# Minibinder designs for a Roadblock/LAMTOR2 domain-containing protein

The target is a Roadblock/LAMTOR2 domain-containing protein from Candidatus Lokiarchaeota archaeon.

Target sequence: MSKAEIEPKLAGIMSEIAEVEGIVAFDPKGDVISGQTIGGDDVQKIAKTASDLLPRLTLLGSSIQKGSPREVTIGLTKGYAIIVFGTKYSIMCFVGEDAKTQLGLLSRQIKEIAN

Starting binder: SEEEEEALQKAHKKMVVDVINEEIARRQAKGPLTKEEILQLAAKAWNLSEEFYKELMEVFKEAERRGLGEEPTRAKMEELREELREKLRQ

Predicted starting complex, target first:
């Protein structure tokens, strides 16, 4: 829950998976708890933008009677983003184009931290 | 160029990971480390990394603007590697 508890876990993921370019934990309001990037990123803006997806994803889940969103993976022209909406907090990670084979591992590790 | 910046980003991350692993090995030679100690070391390194990357990018862009080739950026990377080593030993 606190920055001190989550920060080392995010650093672990950042260190273990070569293609991870940033990882950000945020609360339901979109406020950053802890974030680490290689550099040059506005983690507060990233977290707020990611948080703003939740109402739309919730409506989608409800519309198809599948419940609340747990995770979204976004394929982008230069990479991928994974957002896990966890029970304690949410975590977003973004990776480069070469990370496709790492997405399953990354999702699993993020879920363990977020839940 | 975008391609060169992406390569620099990857090289910077590799440098940070290499230094973390070196320090882990140095400490493990003196006795086992807990997972928490390893993760705290990694957190310290990544917290420092953001300002280091900013400095590295400034050198890269100046070298690109002045047509100086890769040597200024490579030299700065080695300087930052040594500084990170020193800070992690503290």
């Amino acid at each position: 829950m606190s920055k001190a508890e989550i920060e080392p876990k995010l650093a672990g993921i950042m260190s273990e998976i070569a293609e991870v370019e940033g990882i950000v934990a945020f609360d339901p309001k979109g406020d950053v708890i802890s974030g680490q990037t290689i550099g040059g990123d506005d983690v507060q803006k990233i977290a707020k933008t990611a948080s703003d997806l939740l109402p739309r994803l919730t409506l989608l889940g409800s519309s198809i009677q599948k419940g609340s969103p747990r995770e979204v993976t976004i394929g982008l022209t230069k990479g991928y983003a994974i957002i896990v909406f966890g029970t304690k907090y949410s975590i977003m990670c973004f990776v480069g184009e070469d990370a496709k084979t790492q997405l399953g591992l990354l999702s699993r590790q993020i879920k363990e931290i977020a839940n | 160029s975008e391609e060169e910046e992406e390569a620099l980003q990857k090289a910077h991350k590799k440098m940070v990971v290499d230094v973390i692993n070196e320090e882990i090995a140095r400490r493990q030679a003196k006795g086992p480390l807990t997972k928490e100690e390893i993760l705290q070391l990694a957190a310290k390194a990544w917290n420092l990394s953001e300002e280091f990357y900013k400095e590295l990018m400034e050198v890269f862009k100046e070298a690109e603007r002045r047509g100086l080739g890769e040597e200024p950026t490579r030299a700065k990377m080695e300087e930052l590697r040594e500084e990170l080593r020193e800070k992690l030993r503290q």

All structures and changes in binding here are computed predictions, not measurements.

## Lys13Gln and Glu50Asp

When Lys13Gln and Glu50Asp are modeled, the complex is greatly destabilized, and the starting binder remains the reference. In the reference, Lys13 on binder helix 1 hydrogen-bonds to the backbone of target Met14, Ile17, Ala18 and Val20, while Glu50 on helix 2 hydrogen-bonds to target Thr37. Both replacements are shorter, and glutamine lacks the positive charge that suits backbone carbonyls. The variant has no reliable placement on the target, and either edit could be responsible.

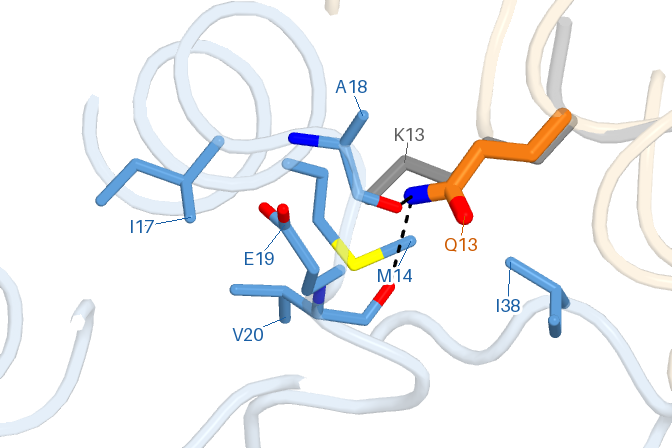
Lys13Gln beside target Met14, Ile17, Ala18 and Val20, with the old side chain gray, the new one orange and target residues blue. Only one of the repeated predictions is pictured each time, with dashes for its possible hydrogen bonds; the text follows the consensus of the predictions, so the two can differ.

## Leu39Phe

Leu39Phe leaves predicted binding far weaker than the reference. Leu39, on binder helix 2, rests against target Pro8. With phenylalanine there, the binding arrangement becomes uncertain, perhaps because a broad, rigid ring cannot fit against the target helix.

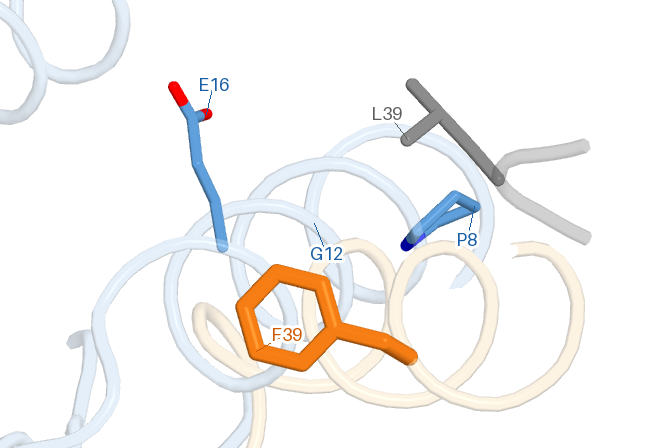
Leu39Phe laid onto the earlier design's pose, near target Pro8, Gly12 and Glu16.

## Glu2His, Leu39Phe and Gln40Glu

The binder is altered by Glu2His, Leu39Phe and Gln40Glu, and its predicted grip loosens sharply. In the reference, Glu2 forms a salt bridge with target Lys78, and Gln40 grazes target Ala4 and Pro8. No dependable complex emerges. Leu39Phe does this by itself, so the design says little about the other edits.

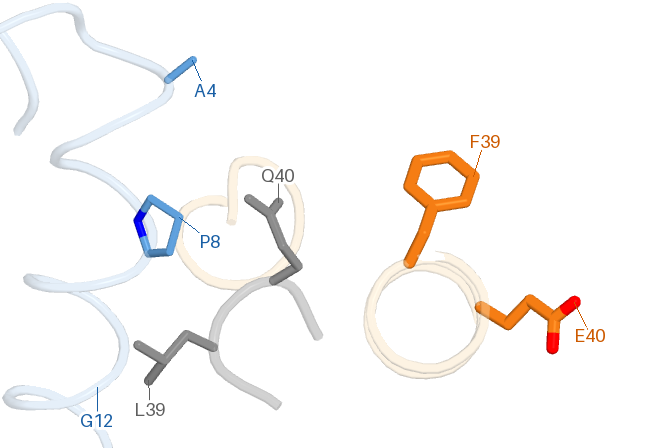
Leu39Phe and Gln40Glu laid onto the earlier design's pose, near target Ala4, Pro8 and Gly12.

## Glu50Gln

With the reference as the baseline, Glu50Gln raises predicted affinity, and this design becomes the reference. Glu50 hydrogen-bonds to target Thr37, and Gln50 bonds to that residue's backbone. The amide can donate hydrogen bonds and removes a negative charge near target Asp41, either of which may help. Binder Gln9, Lys13 and Ala43 gain contact with target Gly39, Met14 and Pro8 respectively, while binder Tyr53 leaves target Ile38.

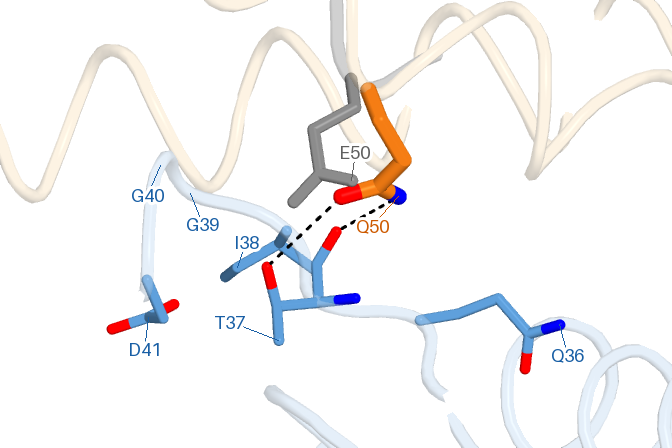
Glu50Gln beside the target stretch from Gln36 to Asp41.

## Tyr53Trp

Predicted binding after Tyr53Trp moves downward. Tyr53, on binder helix 2, lies across target loop residues Gly39 and Gly40, whereas tryptophan keeps only Gly39. Binder Gln9 and Lys13 also lose their new contacts. Glycines expose a flat surface that suits an aromatic ring, but the larger indole seems to sit less well here.

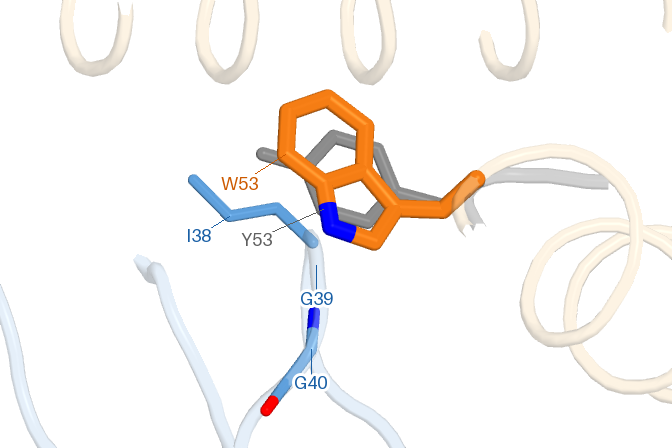
Tyr53Trp against target Ile38, Gly39 and Gly40.

## Ala42Gln and Tyr53Trp

Modeling Ala42Gln with Tyr53Trp destabilizes the complex. On binder helix 2, Ala42 touches target Ala11, and glutamine extends to Ser15 as well. Trp53 again misses target Gly40, and binder Lys13 and Ala43 part from target Met14 and Glu7. Tyr53Trp is unfavorable alone, and the added reach at position 42 does not rescue it.

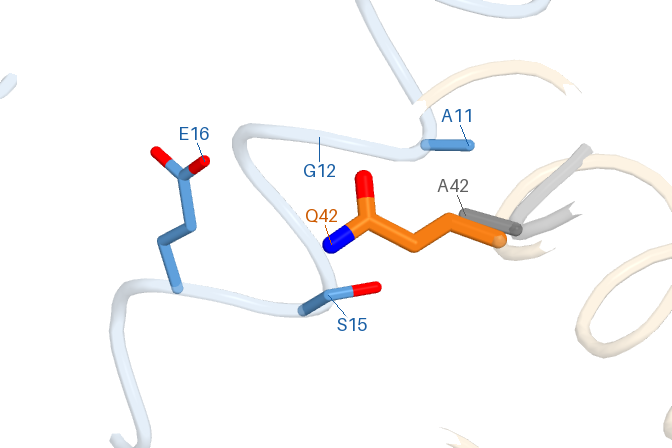
Ala42Gln near target Ala11, Gly12, Ser15 and Glu16.

## Glu4Ala, Leu39Gln and Ala42Gln

Glu4Ala, Leu39Gln and Ala42Gln improve predicted binding, and all three enter the reference. Binder Gln42 contacts target Ala11 and Ser15 and now hydrogen-bonds to Glu16. Gln39 keeps leucine's contact with target Pro8, and position 4 has no lasting contact before or after. Elsewhere, binder Val17 and Tyr53 gain target Ser15 and Ile38, while Gln9, Ala43 and Trp46 lose some contact. The new hydrogen bond is a plausible contributor, though no edit is isolated.

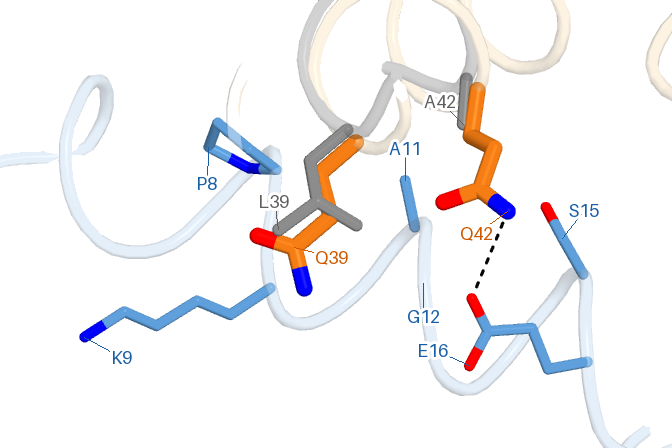
Ala42Gln and Leu39Gln along target Pro8, Ala11, Ser15 and Glu16.

## Glu2Asn, Glu6Asp and Lys13Glu

Glu2Asn, Glu6Asp and Lys13Glu greatly loosen the modeled grip, leaving no trustworthy bound structure. In the reference, binder Glu2 and Glu6 both form salt bridges with target Lys78. Asparagine removes one charge and aspartate shortens the other's reach. Glu13 would put a negative charge among the target backbone carbonyls that suit lysine, making it a likely but unproven cause.

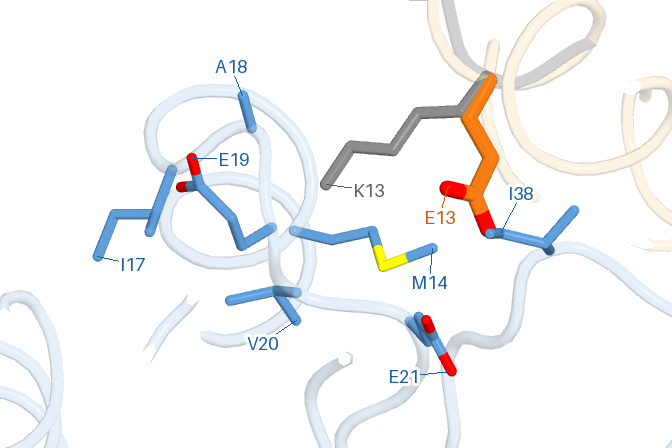
Lys13Glu laid onto the earlier design's pose, near target Met14, Ile17, Ala18, Val20 and Glu21.

## Gln40Asn and Gln50Phe

Gln40Asn and Gln50Phe keep predicted affinity near baseline, and the reference stands. The shorter Asn40 only brushes target Pro8, and Phe50 gives up the bond to target Thr37 without finding a stable partner. Binder Trp46 gains target Ala11 and Gln36, and Gln9 gains target Gly39, though Tyr53 loses Ile38. The gains may offset the losses, or the benefit of Glu50Gln may lie mainly in removing the charge.

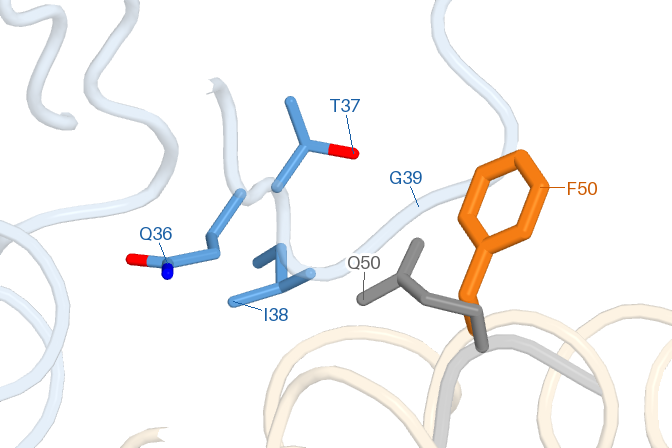
Gln50Phe beside target Gln36, Thr37, Ile38 and Gly39.

## Glu6Lys and Leu48Ile

Computed binding after Glu6Lys and Leu48Ile moves upward, and this design becomes the reference. Reversing the charge at binder position 6, on helix 1, trades a salt bridge with target Lys78 for one with target Glu21. Binder Glu2 still pairs with Lys78, so both target charges now have partners. Binder Trp46 also gains target Ile38. Position 48 makes no persistent target contact with either side chain, but an indirect contribution cannot be excluded.

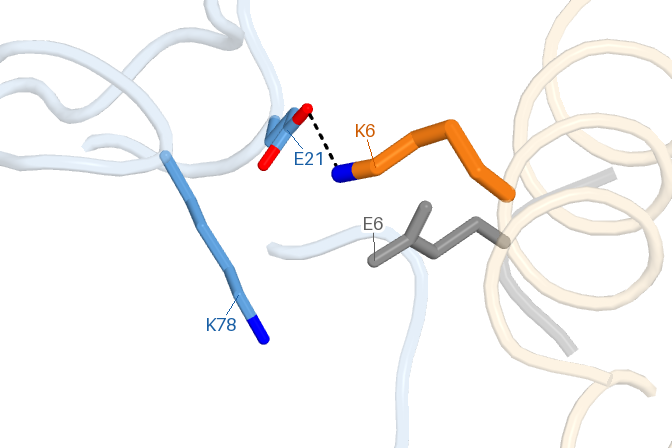
Glu6Lys with target Glu21 and Lys78.

## Gln40Ala, Gln42Val and Gln50Arg

With Gln40Ala, Gln42Val and Gln50Arg, the modeled complex is severely destabilized and its geometry is unresolved. In the reference, these binder glutamines touch target Pro8, hydrogen-bond to Glu16 and hydrogen-bond to Thr37, respectively. Alanine has little reach, valine cannot form side-chain hydrogen bonds, and arginine adds bulk and charge. Their effects cannot be separated.

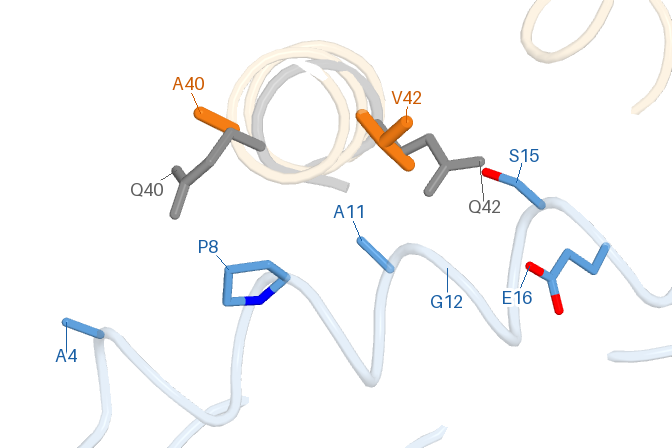
Gln42Val and Gln40Ala near target Ala4, Pro8, Ala11, Ser15 and Glu16.

## Gln42Asn

Gln42Asn weakens predicted binding relative to the reference. Asparagine keeps the amide but is one methylene shorter. It touches target Ala11 and Gly12 and hydrogen-bonds to Ser15, losing the bond to Glu16. Binder Asn47 gains a hydrogen bond to target Gln36, without making up the difference. This single edit suggests that glutamine's reach matters.

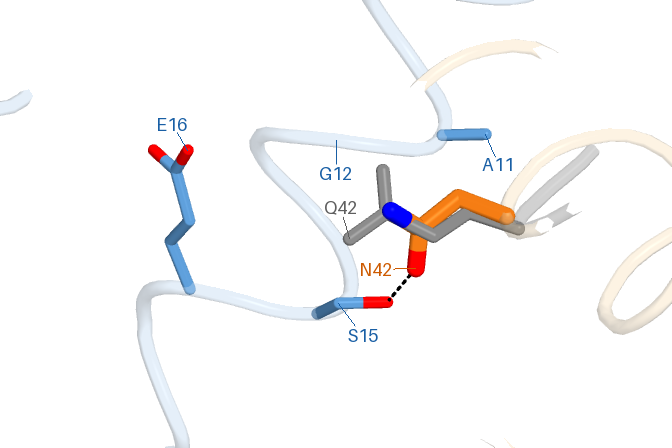
Gln42Asn beside target Ala11, Gly12, Ser15 and Glu16.

## Gln39Asn and Ala43Phe

Gln39Asn and Ala43Phe leave the predicted grip much as it is, and neither is carried forward. Binder Asn39 retains target Pro8. Ala43 touches only target Glu7, while phenylalanine also reaches Ala11 and Gln36, and binder Lys35 gains a salt bridge with target Glu16. The ring evidently fits, but the contacts do not explain why it brings no net gain.

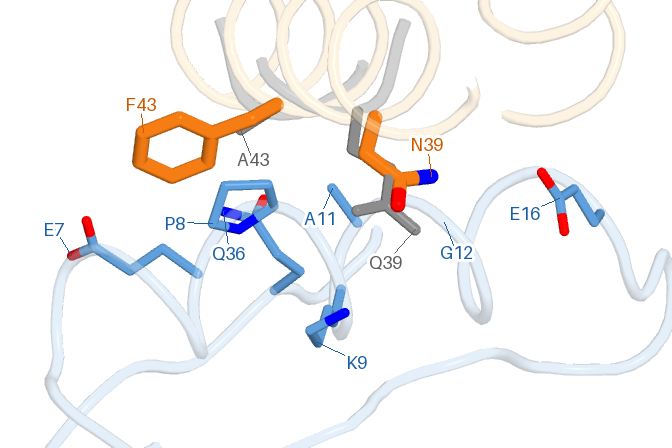
Ala43Phe and Gln39Asn near target Glu7, Pro8, Ala11, Glu16 and Gln36.

## Ala43Lys and Trp46Gln

Against the reference, Ala43Lys and Trp46Gln lower predicted affinity steeply, and the binder has no credible docked position. Trp46, on binder helix 2, contacts target Met14 and Ile38 and hydrogen-bonds to Ser15. Glutamine could hydrogen-bond but cannot supply that broad hydrophobic surface. Losing the indole is a plausible cause, although the long, charged Lys43 near target Glu7 may also interfere.

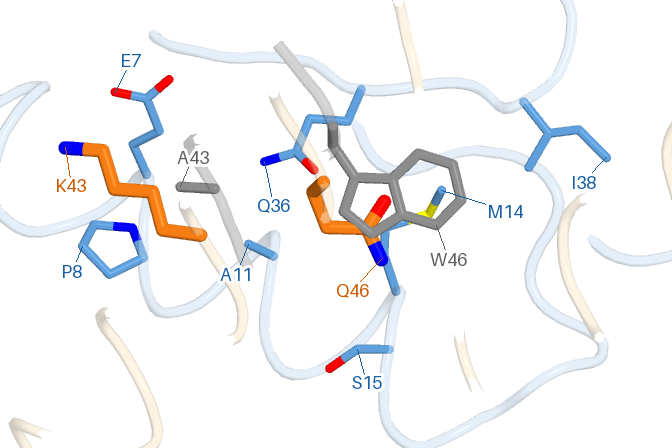
Trp46Gln and Ala43Lys near target Glu7, Met14, Ser15 and Ile38.

## Gln39Lys, Ala43Gly and Tyr53Gln

Predicted binding after Gln39Lys, Ala43Gly and Tyr53Gln moves far downward. Binder Lys39 keeps target Pro8, but Gly43 loses Glu7 and only skims Ala11. Binder Gln53 retains target Ile38, leaves Gly39 and bonds to the Thr37 backbone, while Gln50 loses its bonds to Thr37. Binder Trp46 shifts from target Ile38 to Ala11. Losing the tyrosine ring and putting flexible glycine into helix 2 may both contribute.

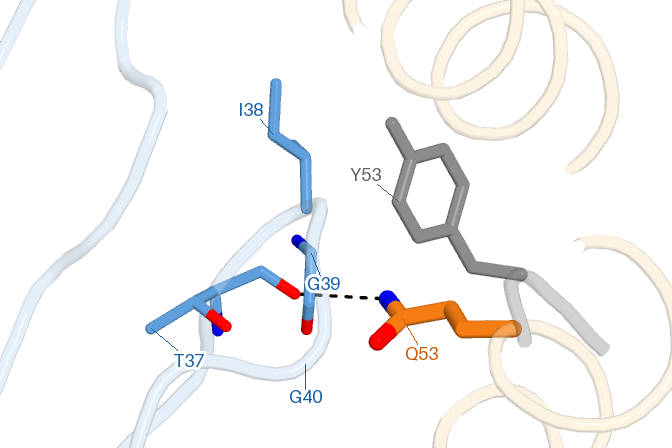
Tyr53Gln beside target Thr37, Ile38, Gly39 and Gly40.

## Gln42Asn, Ala43Ser and Tyr53Thr

Modeling Gln42Asn, Ala43Ser and Tyr53Thr strongly destabilizes the complex. Binder Asn42 again bonds to target Ser15 instead of Glu16. Ser43 hydrogen-bonds to target Glu7 and touches Pro8, while the small Thr53 keeps Gly39 but loses Ile38. Binder Gln40 and Trp46 lose target Pro8 and Ile38, and Gln50 loses part of its bonding to Thr37. The drop exceeds that of Gln42Asn alone, so one or both other edits probably add to it.

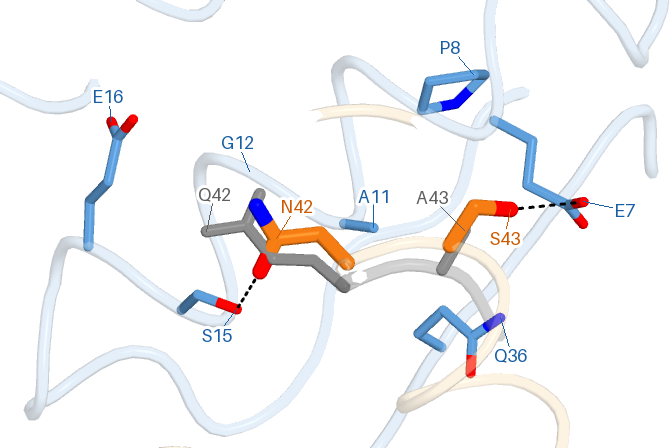
Gln42Asn and Ala43Ser near target Glu7, Pro8, Ala11, Ser15 and Glu16.

## Gln42Leu and Ala43Ile

Gln42Leu and Ala43Ile leave predicted binding much weaker than the reference. Binder Leu42 keeps target Ala11 but loses Ser15 and Glu16, while Ile43 adds Pro8 to its Glu7 contact. Binder Gln40, Trp46 and Gln50 suffer the same losses as in the previous design. Leucine cannot replace the amide's hydrogen bond, and branched isoleucine may shift how the helix sits.

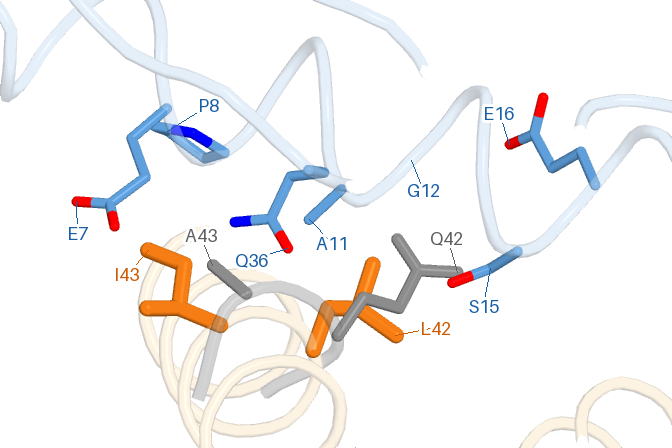
Gln42Leu and Ala43Ile near target Glu7, Pro8, Ala11, Ser15 and Glu16.

## Ile20Ser and Gln50Leu

Ile20Ser and Gln50Leu leave the modeled grip about the same, and the reference stands. Ile20, on binder helix 1, has only a glancing contact with target Ser15, which serine loses. Leu50 drops the hydrogen bonds to target Thr37. Binder Trp46 and Tyr53 leave target Ile38, while Trp46 gains Gln36 and Gln9 gains Gly39. As with phenylalanine, an uncharged residue at position 50 seems tolerated without bonding to Thr37.

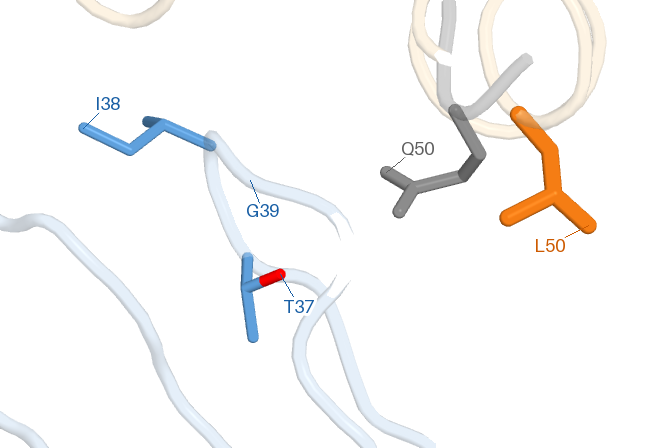
Gln50Leu beside target Thr37, Ile38 and Gly39.

## Final design

The best design carries Glu4Ala, Glu6Lys, Leu39Gln, Ala42Gln, Leu48Ile and Glu50Gln. It is predicted to bind far better than the starting binder, with a confidently modeled interface.

Final sequence: SEEAEKALQKAHKKMVVDVINEEIARRQAKGPLTKEEIQQLQAKAWNISQEFYKELMEVFKEAERRGLGEEPTRAKMEELREELREKLRQ

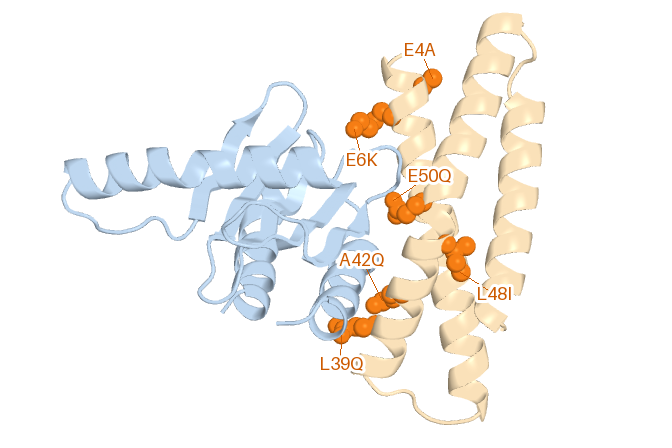
The final complex, with the target pale blue, the binder pale orange and side chains that differ from the start as orange spheres.

## What the target wants from a binder

On binder helix 1, the predictions favor Lys13 against the target backbone from Met14 to Val20. They also favor complementary charges, with binder Glu2, Lys6 and Lys10 facing target Lys78, Glu21 and Asp98 respectively.

On helix 2, they favor Trp46 against target Met14, Ser15 and Ile38, and Tyr53 over the loop at Ile38 and Gly39. Binder position 42 does best with glutamine, long enough to bond to target Glu16. Position 50 prefers a neutral side chain: glutamine improves on glutamate, and designs with leucine or phenylalanine hold level. At position 39, glutamine, asparagine and leucine all fit against target Pro8. Alanine suffices at position 43, where phenylalanine is tolerated.

The clearest edits to avoid, each unfavorable alone in the predictions, are Leu39Phe, Tyr53Trp and Gln42Asn. Designs that replace Lys13 or Trp46, shrink Tyr53 or make position 42 hydrophobic fare very poorly, but those edits always come with others, so their individual costs are inferred.